# Reading a nanobody interface on an Rv0623-like transcription factor

Let us begin with the surface that the binder covered. The target was an Rv0623-like transcription factor from Shimia, or possibly one domain of it, and the site was mostly helical. One stretch offered a tyrosine among histidines, glutamines and an arginine. Another, near the C-terminus, mixed valines and a phenylalanine with acidic residues.

The target sequence: MTVDELLKQARNLSEEIKGTEGQERYDLHQKLHRAIENIRLQGGHVPAYLRDLDLDLVDEEVEDVFDNMPV

The starting nanobody: QVKLEESGGGSVQTGGSLRLTCAASGRTDSIYIMGWFRQAPGKEREFVSGIIVLFNAGGYADSVKGRFTISRDNAKNTVDLQMNSLKPEDTAIYYCAALVRFSKGVAVENFQYWGQGTQVTVSS

Folding the sequences together gives this model.
């Protein structure tokens, strides 16, 4: 995929993630994270709002997994 | 199938350092979390540290925060646990473990694959 196609995919994923939780949220974030990585590997620029969303979702997952929340 | 092999255990004096390595083979693309547990004699196996593989993002049990560092090498499918400022209470068998299903939390029962363990002994 080109950088422009990856950017369109990442923007669409950023909207789909809204209001999701659990496995669905993880699966969508996984796709968003990979799209951002692929943009960078091709030398493309990742808009700040997508980078910040990706980082926020990673932090959220780390807290969910490692902070000993009751299951 | 995922196969895990630990290395790097041994004996060290209080304040010393050790580095454990876990090598994963098989269906490693399915791994969600790789991590370390430990079990001291007469105690339950407890979580030490883990890494969410896709995001290369680690977490730690409170008892080891600031002293242990987990890292991953994607190219080699290895996870390392750097253990600094070791104390006698860190003496245990350390087990590598892999979790292949999305889960909230690092309970022992969530991990499907286990290494054979490596002994870490910290003397006074």
């Amino acid at each position: 995929m080109t950088v422009d196609e990856l950017l369109k995919q990442a923007r669409n994923l950023s909207e789909e993630i809204k209001g999701t939780e659990g496995q669905e949220r993880y699966d969508l974030h996984q796709k968003l994270h990979r799209a951002i990585e692929n943009i960078r590997l091709q030398g493309g620029h990742v808009p700040a709002y997508l980078r910040d969303l990706d980082l926020d979702l990673v932090d959220e997952e780390v807290e969910d997994v490692f902070d000993n929340m009751p299951v | 199938q995922v196969k895990l092999e630990e290395s790097g255990g041994g004996s060290v004096q209080t304040g010393g350092s050790l580095r454990l390595t876990c090598a994963a083979s098989g269906r490693t693309d399915s791994i969600y979390i790789m991590g370390w547990f430990r079990q001291a004699p007469g105690k339950e196996r407890e979580f030490v540290s883990g890494i969410i593989v896709l995001f290369n993002a680690g977490g730690y049990a409170d008892s080891v925060k600031g002293r242990f560092t987990i890292s991953r090498d994607n190219a080699k499918n290895t996870v390392d646990l750097q253990m600094n400022s070791l104390k006698p209470e860190d003496t245990a068998i350390y087990y590598c473990a892999a979790l292949v299903r999305f889960s909230k939390g690092v309970a022992v029962e969530n991990f499907q694959y286990w290494g054979q363990g490596t002994q870490v002994t910290v003397s006074s």

All structures and binding effects here came from computer prediction, not laboratory measurement. Numbering is sequential along each chain and follows no antibody scheme.

In the starting model, the binder's CDR1 placed Tyr32 against target Tyr26 and Glu61, and Ile33 against target Val65. CDR2 spanned both stretches with Ile52, Leu54 and Phe55. From CDR3, Phe102 lay by target Tyr26, while Val106 joined framework Phe47 on target Phe66. Each variant was built on the best design so far, which I will call the parent sequence.

## Variant 1: Ile52 to Tyr

Here, swapping Ile52 to Tyr sharply lowered predicted binding. This CDR2 isoleucine had nestled among target Glu61, Val62, Val65 and Phe66, and with tyrosine no reliable complex emerged. A large ring with a polar tip may have fitted poorly into that mostly hydrophobic patch. The swap was dropped.

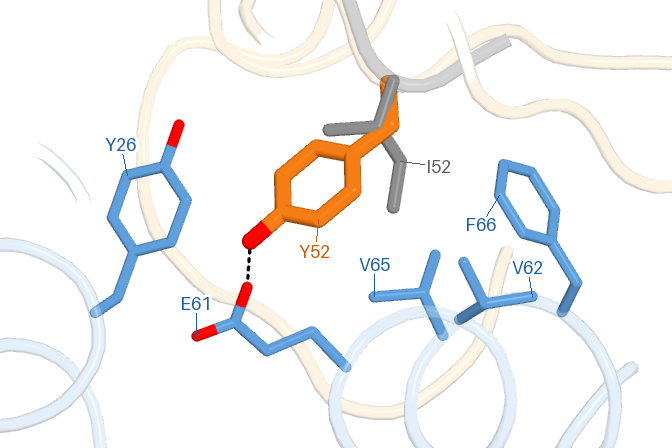
Ile52 to Tyr beside target Glu61, Val62, Val65 and Phe66, with the old side chain gray, the new one orange and target residues blue. In every panel, a dashed line is a polar contact in that particular model; the text follows the consensus of the predictions, so the two can differ.

## Variant 2: Gly50 to Asn and Phe102 to Leu

Gly50 to Asn with Phe102 to Leu appeared highly detrimental to modelled binding. Gly50, in CDR2, had grazed target Phe66, while the binder's Phe102 had rested on target Gly22, Gln23 and Tyr26. The variant could not be placed with confidence. Crowding at one position or loss of the ring at the other could have been responsible, and neither swap was kept.

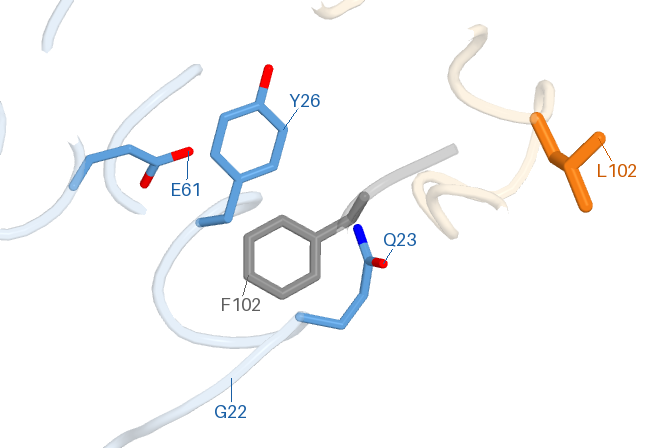
Phe102 to Leu near target Gly22, Gln23, Tyr26 and Glu61.

## Variant 3: Tyr32 to Trp and Ile52 to Val

With Tyr32 to Trp and Ile52 to Val in place, the binder was expected to bind less well. Its position on the target became uncertain. Tryptophan lacks the hydroxyl of Tyr32, which had hydrogen-bonded to target Glu61, and valine would fill less of the space beside target Val62 and Phe66. Either might have mattered, and the parent sequence stood.

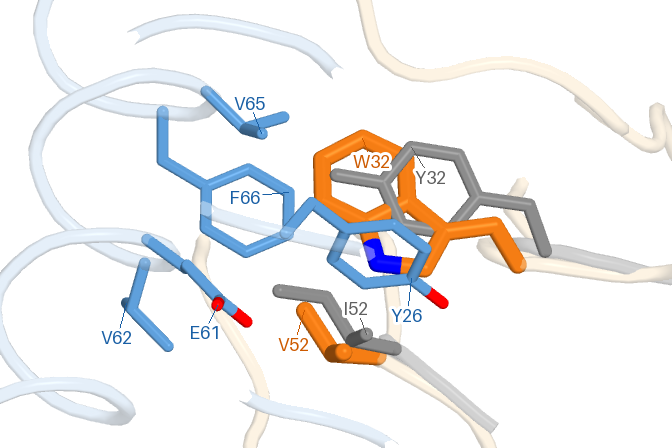
Tyr32 to Trp and Ile52 to Val, with target Tyr26, Glu61, Val62, Val65 and Phe66.

## Variant 4: Ile52 to Asn

For Ile52 to Asn, the prediction against this target was strongly unfavorable. No trustworthy arrangement replaced the isoleucine's packing on target Glu61, Val62, Val65 and Phe66. Asparagine is fairly close to isoleucine in size, so I would infer that polarity mattered here too: an amide is costly to bury without hydrogen-bond partners. The swap was discarded.

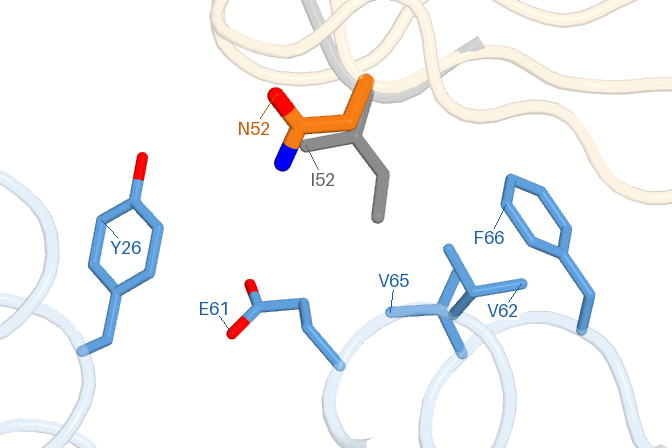
Ile52 to Asn among target Glu61, Val62, Val65 and Phe66.

## Variant 5: Phe102 to Tyr

Relative to the parent sequence, Phe102 to Tyr was predicted to favor complex formation. The CDR3 ring still lay on target Gly22, Gln23 and Tyr26, while binder Leu54 lost contact with target Arg34. A hydroxyl may have suited this fairly polar edge, but no new hydrogen bond appeared to explain the gain. Tyr102 was carried forward.

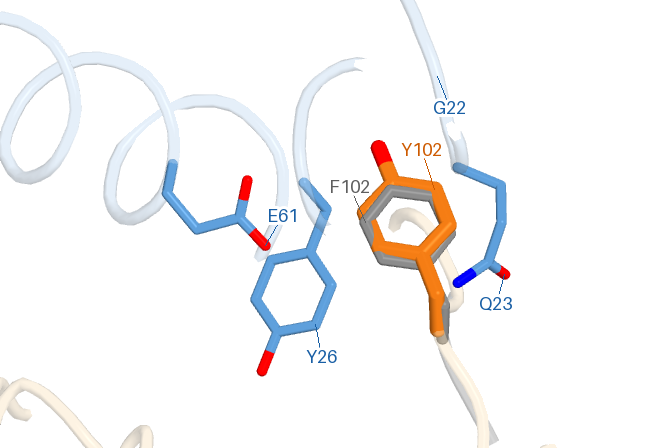
Phe102 to Tyr beside target Gly22, Gln23, Tyr26 and Glu61.

## Variant 6: Gly50 to Asn

Gly50 to Asn, now alone, was classed by the prediction as strongly affinity-reducing. Glycine had just brushed target Phe66, and with asparagine the model found no convincing way to seat the binder. There may have been little room for a side chain, especially a polar one. This swap could therefore have sufficed to spoil variant 2. Glycine stayed.

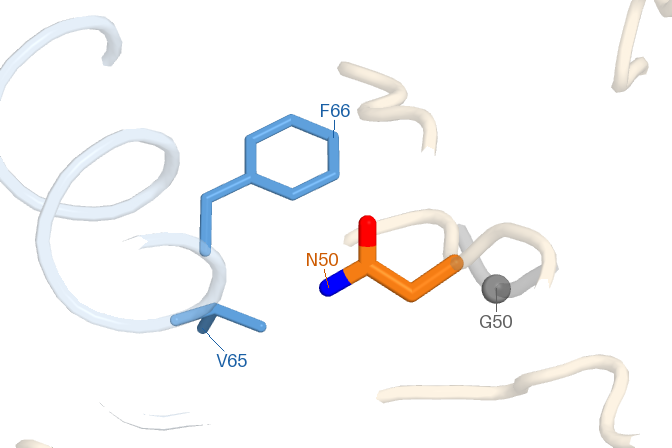
Gly50 to Asn near target Val65 and Phe66.

## Variant 7: Tyr32 to Phe and Tyr102 to Phe

Here, Tyr32 to Phe and Tyr102 to Phe together lowered computed binding. Binder Phe32 touched target Tyr26 and Val65 but lost the hydrogen bond to Glu61. Binder Phe102 kept its packing and gained a backbone hydrogen bond to target Gln23, while binder Lys104 and Gly105 reached target Asp64. Because the pair also undid the previous gain, we cannot blame position 32 alone. Both tyrosines remained.

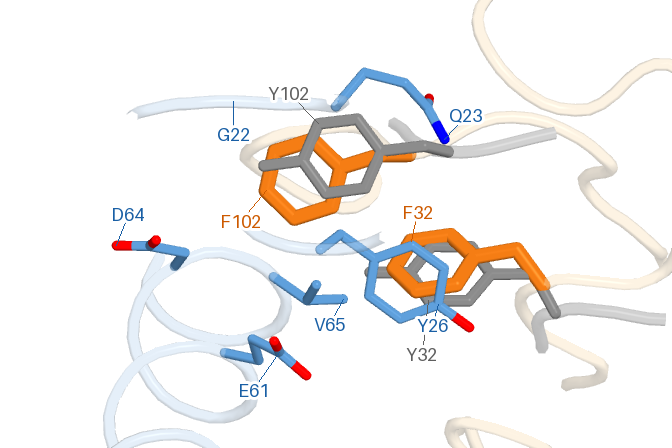
Tyr32 to Phe and Tyr102 to Phe, with target Gln23, Tyr26, Glu61, Asp64 and Val65.

## Variant 8: Ile51 to Leu and Ser103 to Pro

Ile51 to Leu with Ser103 to Pro appeared detrimental to predicted binding. In CDR2, either residue at 51 only skimmed target Phe66. In CDR3, proline lost the serine's faint contact with target Val65. Such marginal contacts explained little, although proline could have restricted the loop's shape. The pair was set aside.

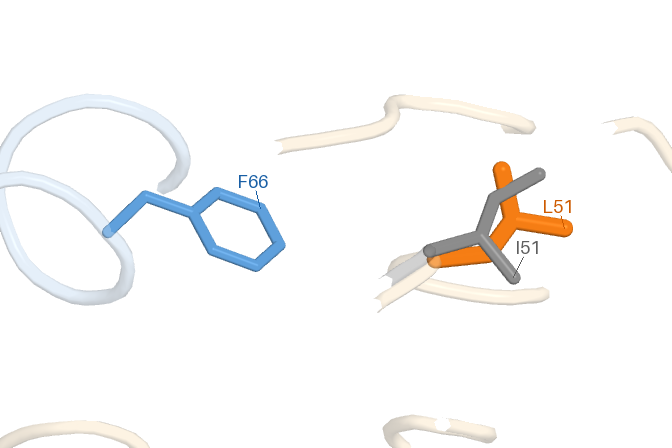
Ile51 to Leu near target Phe66.

## Variant 9: Ile33 to Leu and Ile51 to Val

With Ile33 to Leu and Ile51 to Val in place, the binder was expected to bind about as well as before. Its residue 33 shifted from target Val65 to Phe66, and residue 51 stayed peripheral. Binder Gly105 gained a backbone hydrogen bond with target Asp64, and binder Val106 met target Val65. These changes may have balanced out, and the parent sequence was retained.

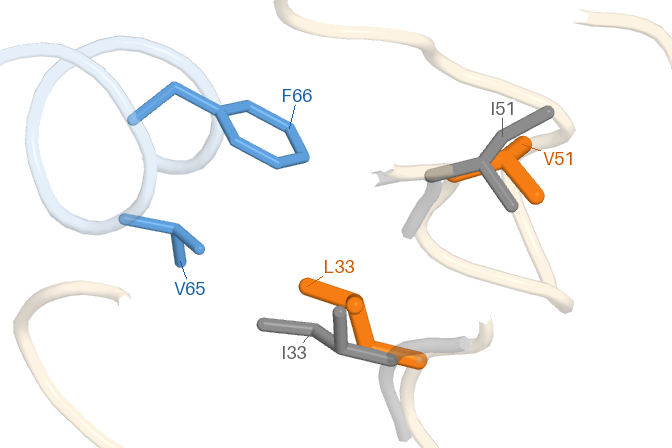
Ile33 to Leu and Ile51 to Val beside target Val65 and Phe66.

## Variant 10: Tyr32 to Phe and Ala107 to Val

For Tyr32 to Phe with Ala107 to Val, the computed verdict was unfavorable. Binder Phe32 again lay on target Tyr26 and Val65 without bonding to Glu61. In CDR3, Val107 lost the alanine's light touch on target Pro70. The repeated loss suggested that the Tyr32 hydroxyl was useful, though its removal was never tested alone. Neither swap was adopted.

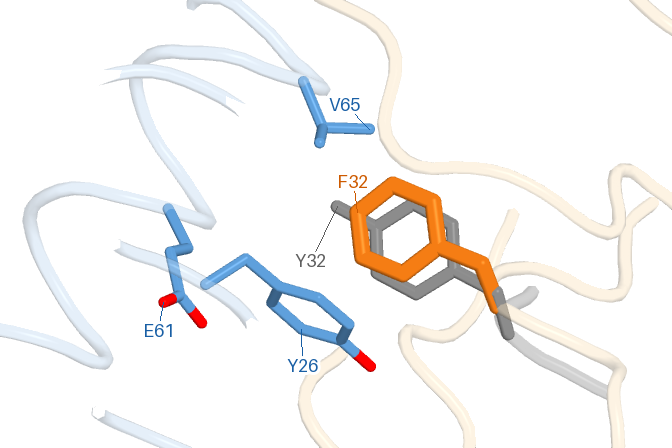
Tyr32 to Phe with target Tyr26, Glu61 and Val65.

## Variant 11: Gly58 to Ile and Gly59 to Thr

Relative to the parent sequence, Gly58 to Ile with Gly59 to Thr strongly disfavored complex formation in the model. Both CDR2 glycines had lain at the fringe of target Phe66. Binder Thr59 now pressed against that ring, and binder Tyr102 gained hydrogen bonds to target Gln23 and Asp64. Notice that these contacts did not explain the result. Perhaps the branched side chains strained a backbone suited to glycine. Both swaps were rejected.

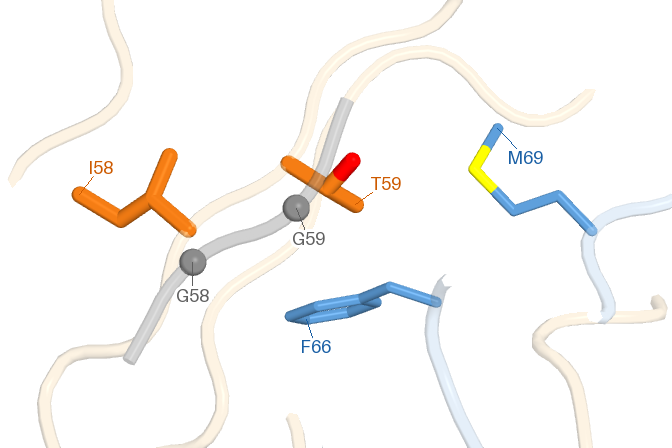
Gly58 to Ile and Gly59 to Thr near target Phe66 and Met69.

## Variant 12: Phe55 to Leu

Phe55 to Leu was predicted to be affinity-reducing. The CDR2 phenylalanine had contacted target Tyr26, His29, His33, Val58 and Glu61. Leucine kept the rest but no longer reached Tyr26, suggesting that a broad, flat ring bridged these helices better. Phenylalanine was kept.

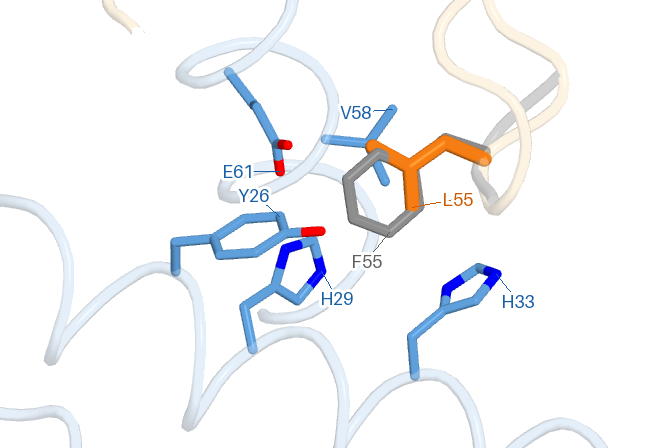
Phe55 to Leu among target Tyr26, His29, His33, Val58 and Glu61.

## Variant 13: Gly59 to Leu

Here, Gly59 to Leu greatly lowered modelled binding. Glycine had made only glancing contact with target Phe66, and the leucine variant had no dependable placement. Together with variant 11, this suggested a need for glycine's small size or backbone freedom, even beside a hydrophobic ring. The parent sequence was unchanged.

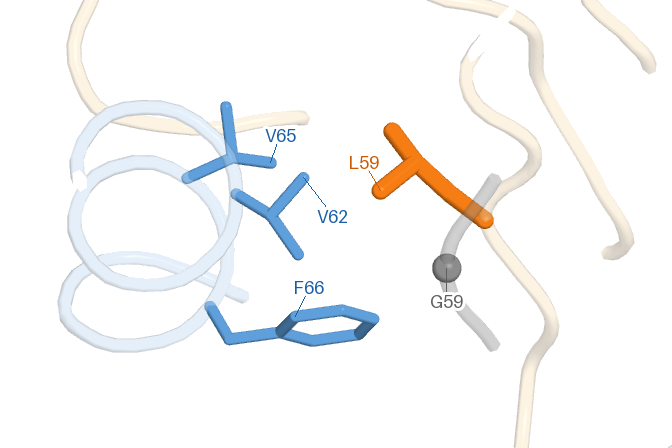
Gly59 to Leu near target Val62, Val65 and Phe66.

## Variant 14: Gly105 to Arg

Gly105 to Arg appeared beneficial to predicted binding. This CDR3 glycine had shared a backbone hydrogen bond with target Val65, yet arginine made no lasting contact. Elsewhere, binder Val106 moved from target Phe66 to Val65, and binder Phe111 gained target Met69. The benefit may have been indirect, through a resettled loop or long-range attraction to the acidic target. Arg105 joined Tyr102 in the parent sequence.

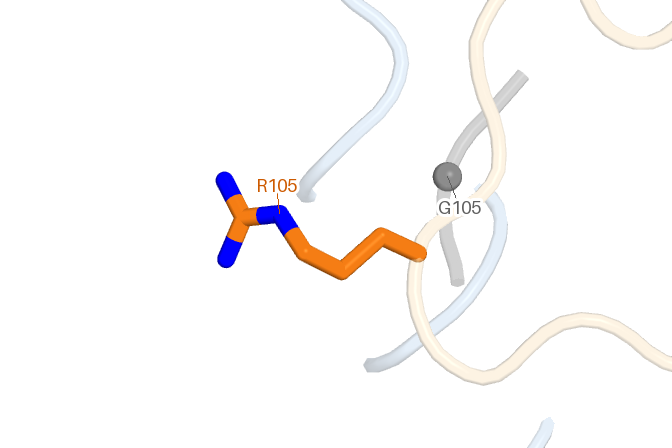
Gly105 to Arg, with no target residue near enough to be drawn.

## Variant 15: Ile33 to Leu

With Ile33 to Leu alone in place, the binder was expected to bind less well. As in variant 9, the CDR1 side chain traded target Val65 for Phe66. That earlier, neutral variant had also carried Val51 and lacked Arg105, so the cost of the trade may have depended on context. Ile33 stayed.

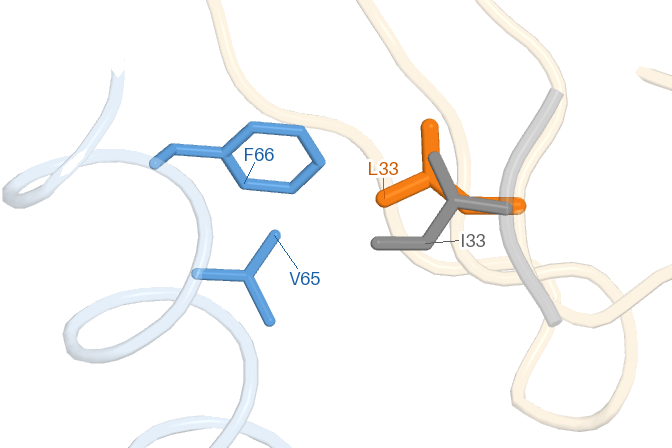
Ile33 to Leu beside target Val65 and Phe66.

## Variant 16: Ile52 to Leu and Leu54 to Glu

For Ile52 to Leu with Leu54 to Glu, the prediction was strongly favorable. Binder Leu52 kept target Glu61, Val62 and Phe66 but released Val65. Binder Leu54 had simply leaned on target Gln30 and Arg34; glutamate preserved that packing and added a hydrogen bond to Gln30 and a salt bridge with Arg34. Binder Ile33 also gained target Phe66, and binder Phe55 gained target Gln30. Charge complementarity is an appealing explanation, but neither swap was tested alone. Both were kept.

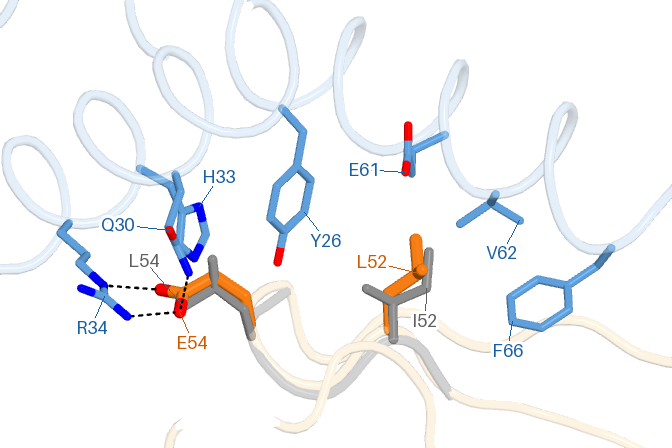
Ile52 to Leu and Leu54 to Glu, with target Gln30, Arg34, Glu61, Val62 and Phe66.

## The resulting design and what the target wants

The best design was variant 16, carrying Ile52 to Leu, Leu54 to Glu, Phe102 to Tyr and Gly105 to Arg. It was predicted to bind far better than the starting nanobody, through a confidently modelled interface.

Its sequence: QVKLEESGGGSVQTGGSLRLTCAASGRTDSIYIMGWFRQAPGKEREFVSGILVEFNAGGYADSVKGRFTISRDNAKNTVDLQMNSLKPEDTAIYYCAALVRYSKRVAVENFQYWGQGTQVTVSS

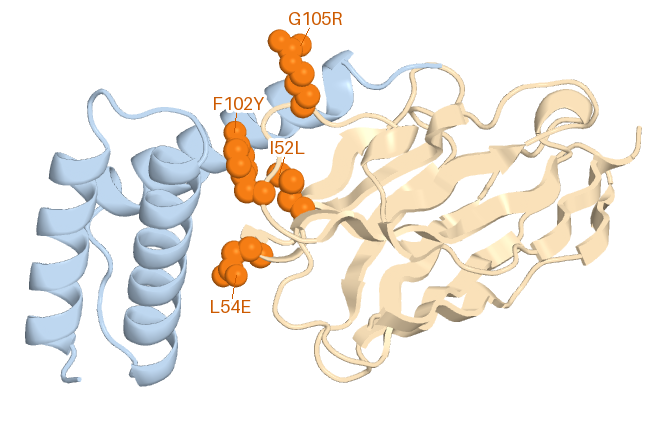
The whole final complex, with the target pale blue, the binder pale orange and the side chains that differ from the start as orange spheres.

So what should you take away? At the center, the predictions favored an aliphatic binder residue 52, leucine or isoleucine, against target Val62 and Phe66, with isoleucine at binder position 33. Around these they favored aromatic rings: Phe55 between the target's helices, Tyr102 by target Gln23 and Tyr26, and probably Tyr32 for its hydrogen bond to target Glu61.

Alongside Leu52, they favored an acidic residue 54 facing target Gln30 and Arg34. They also preferred arginine to glycine at binder position 105, despite its lack of steady contact. In the final model, binder Phe47, Val106 and Phe111 covered target Met69 with hydrophobic side chains.

The predictions argued against tyrosine or asparagine at binder position 52, leucine at 55, and the larger residues tried at Gly50, Gly59 and the Gly58–Gly59 pair. Those glycines hardly touched the target, yet the models favored leaving them alone.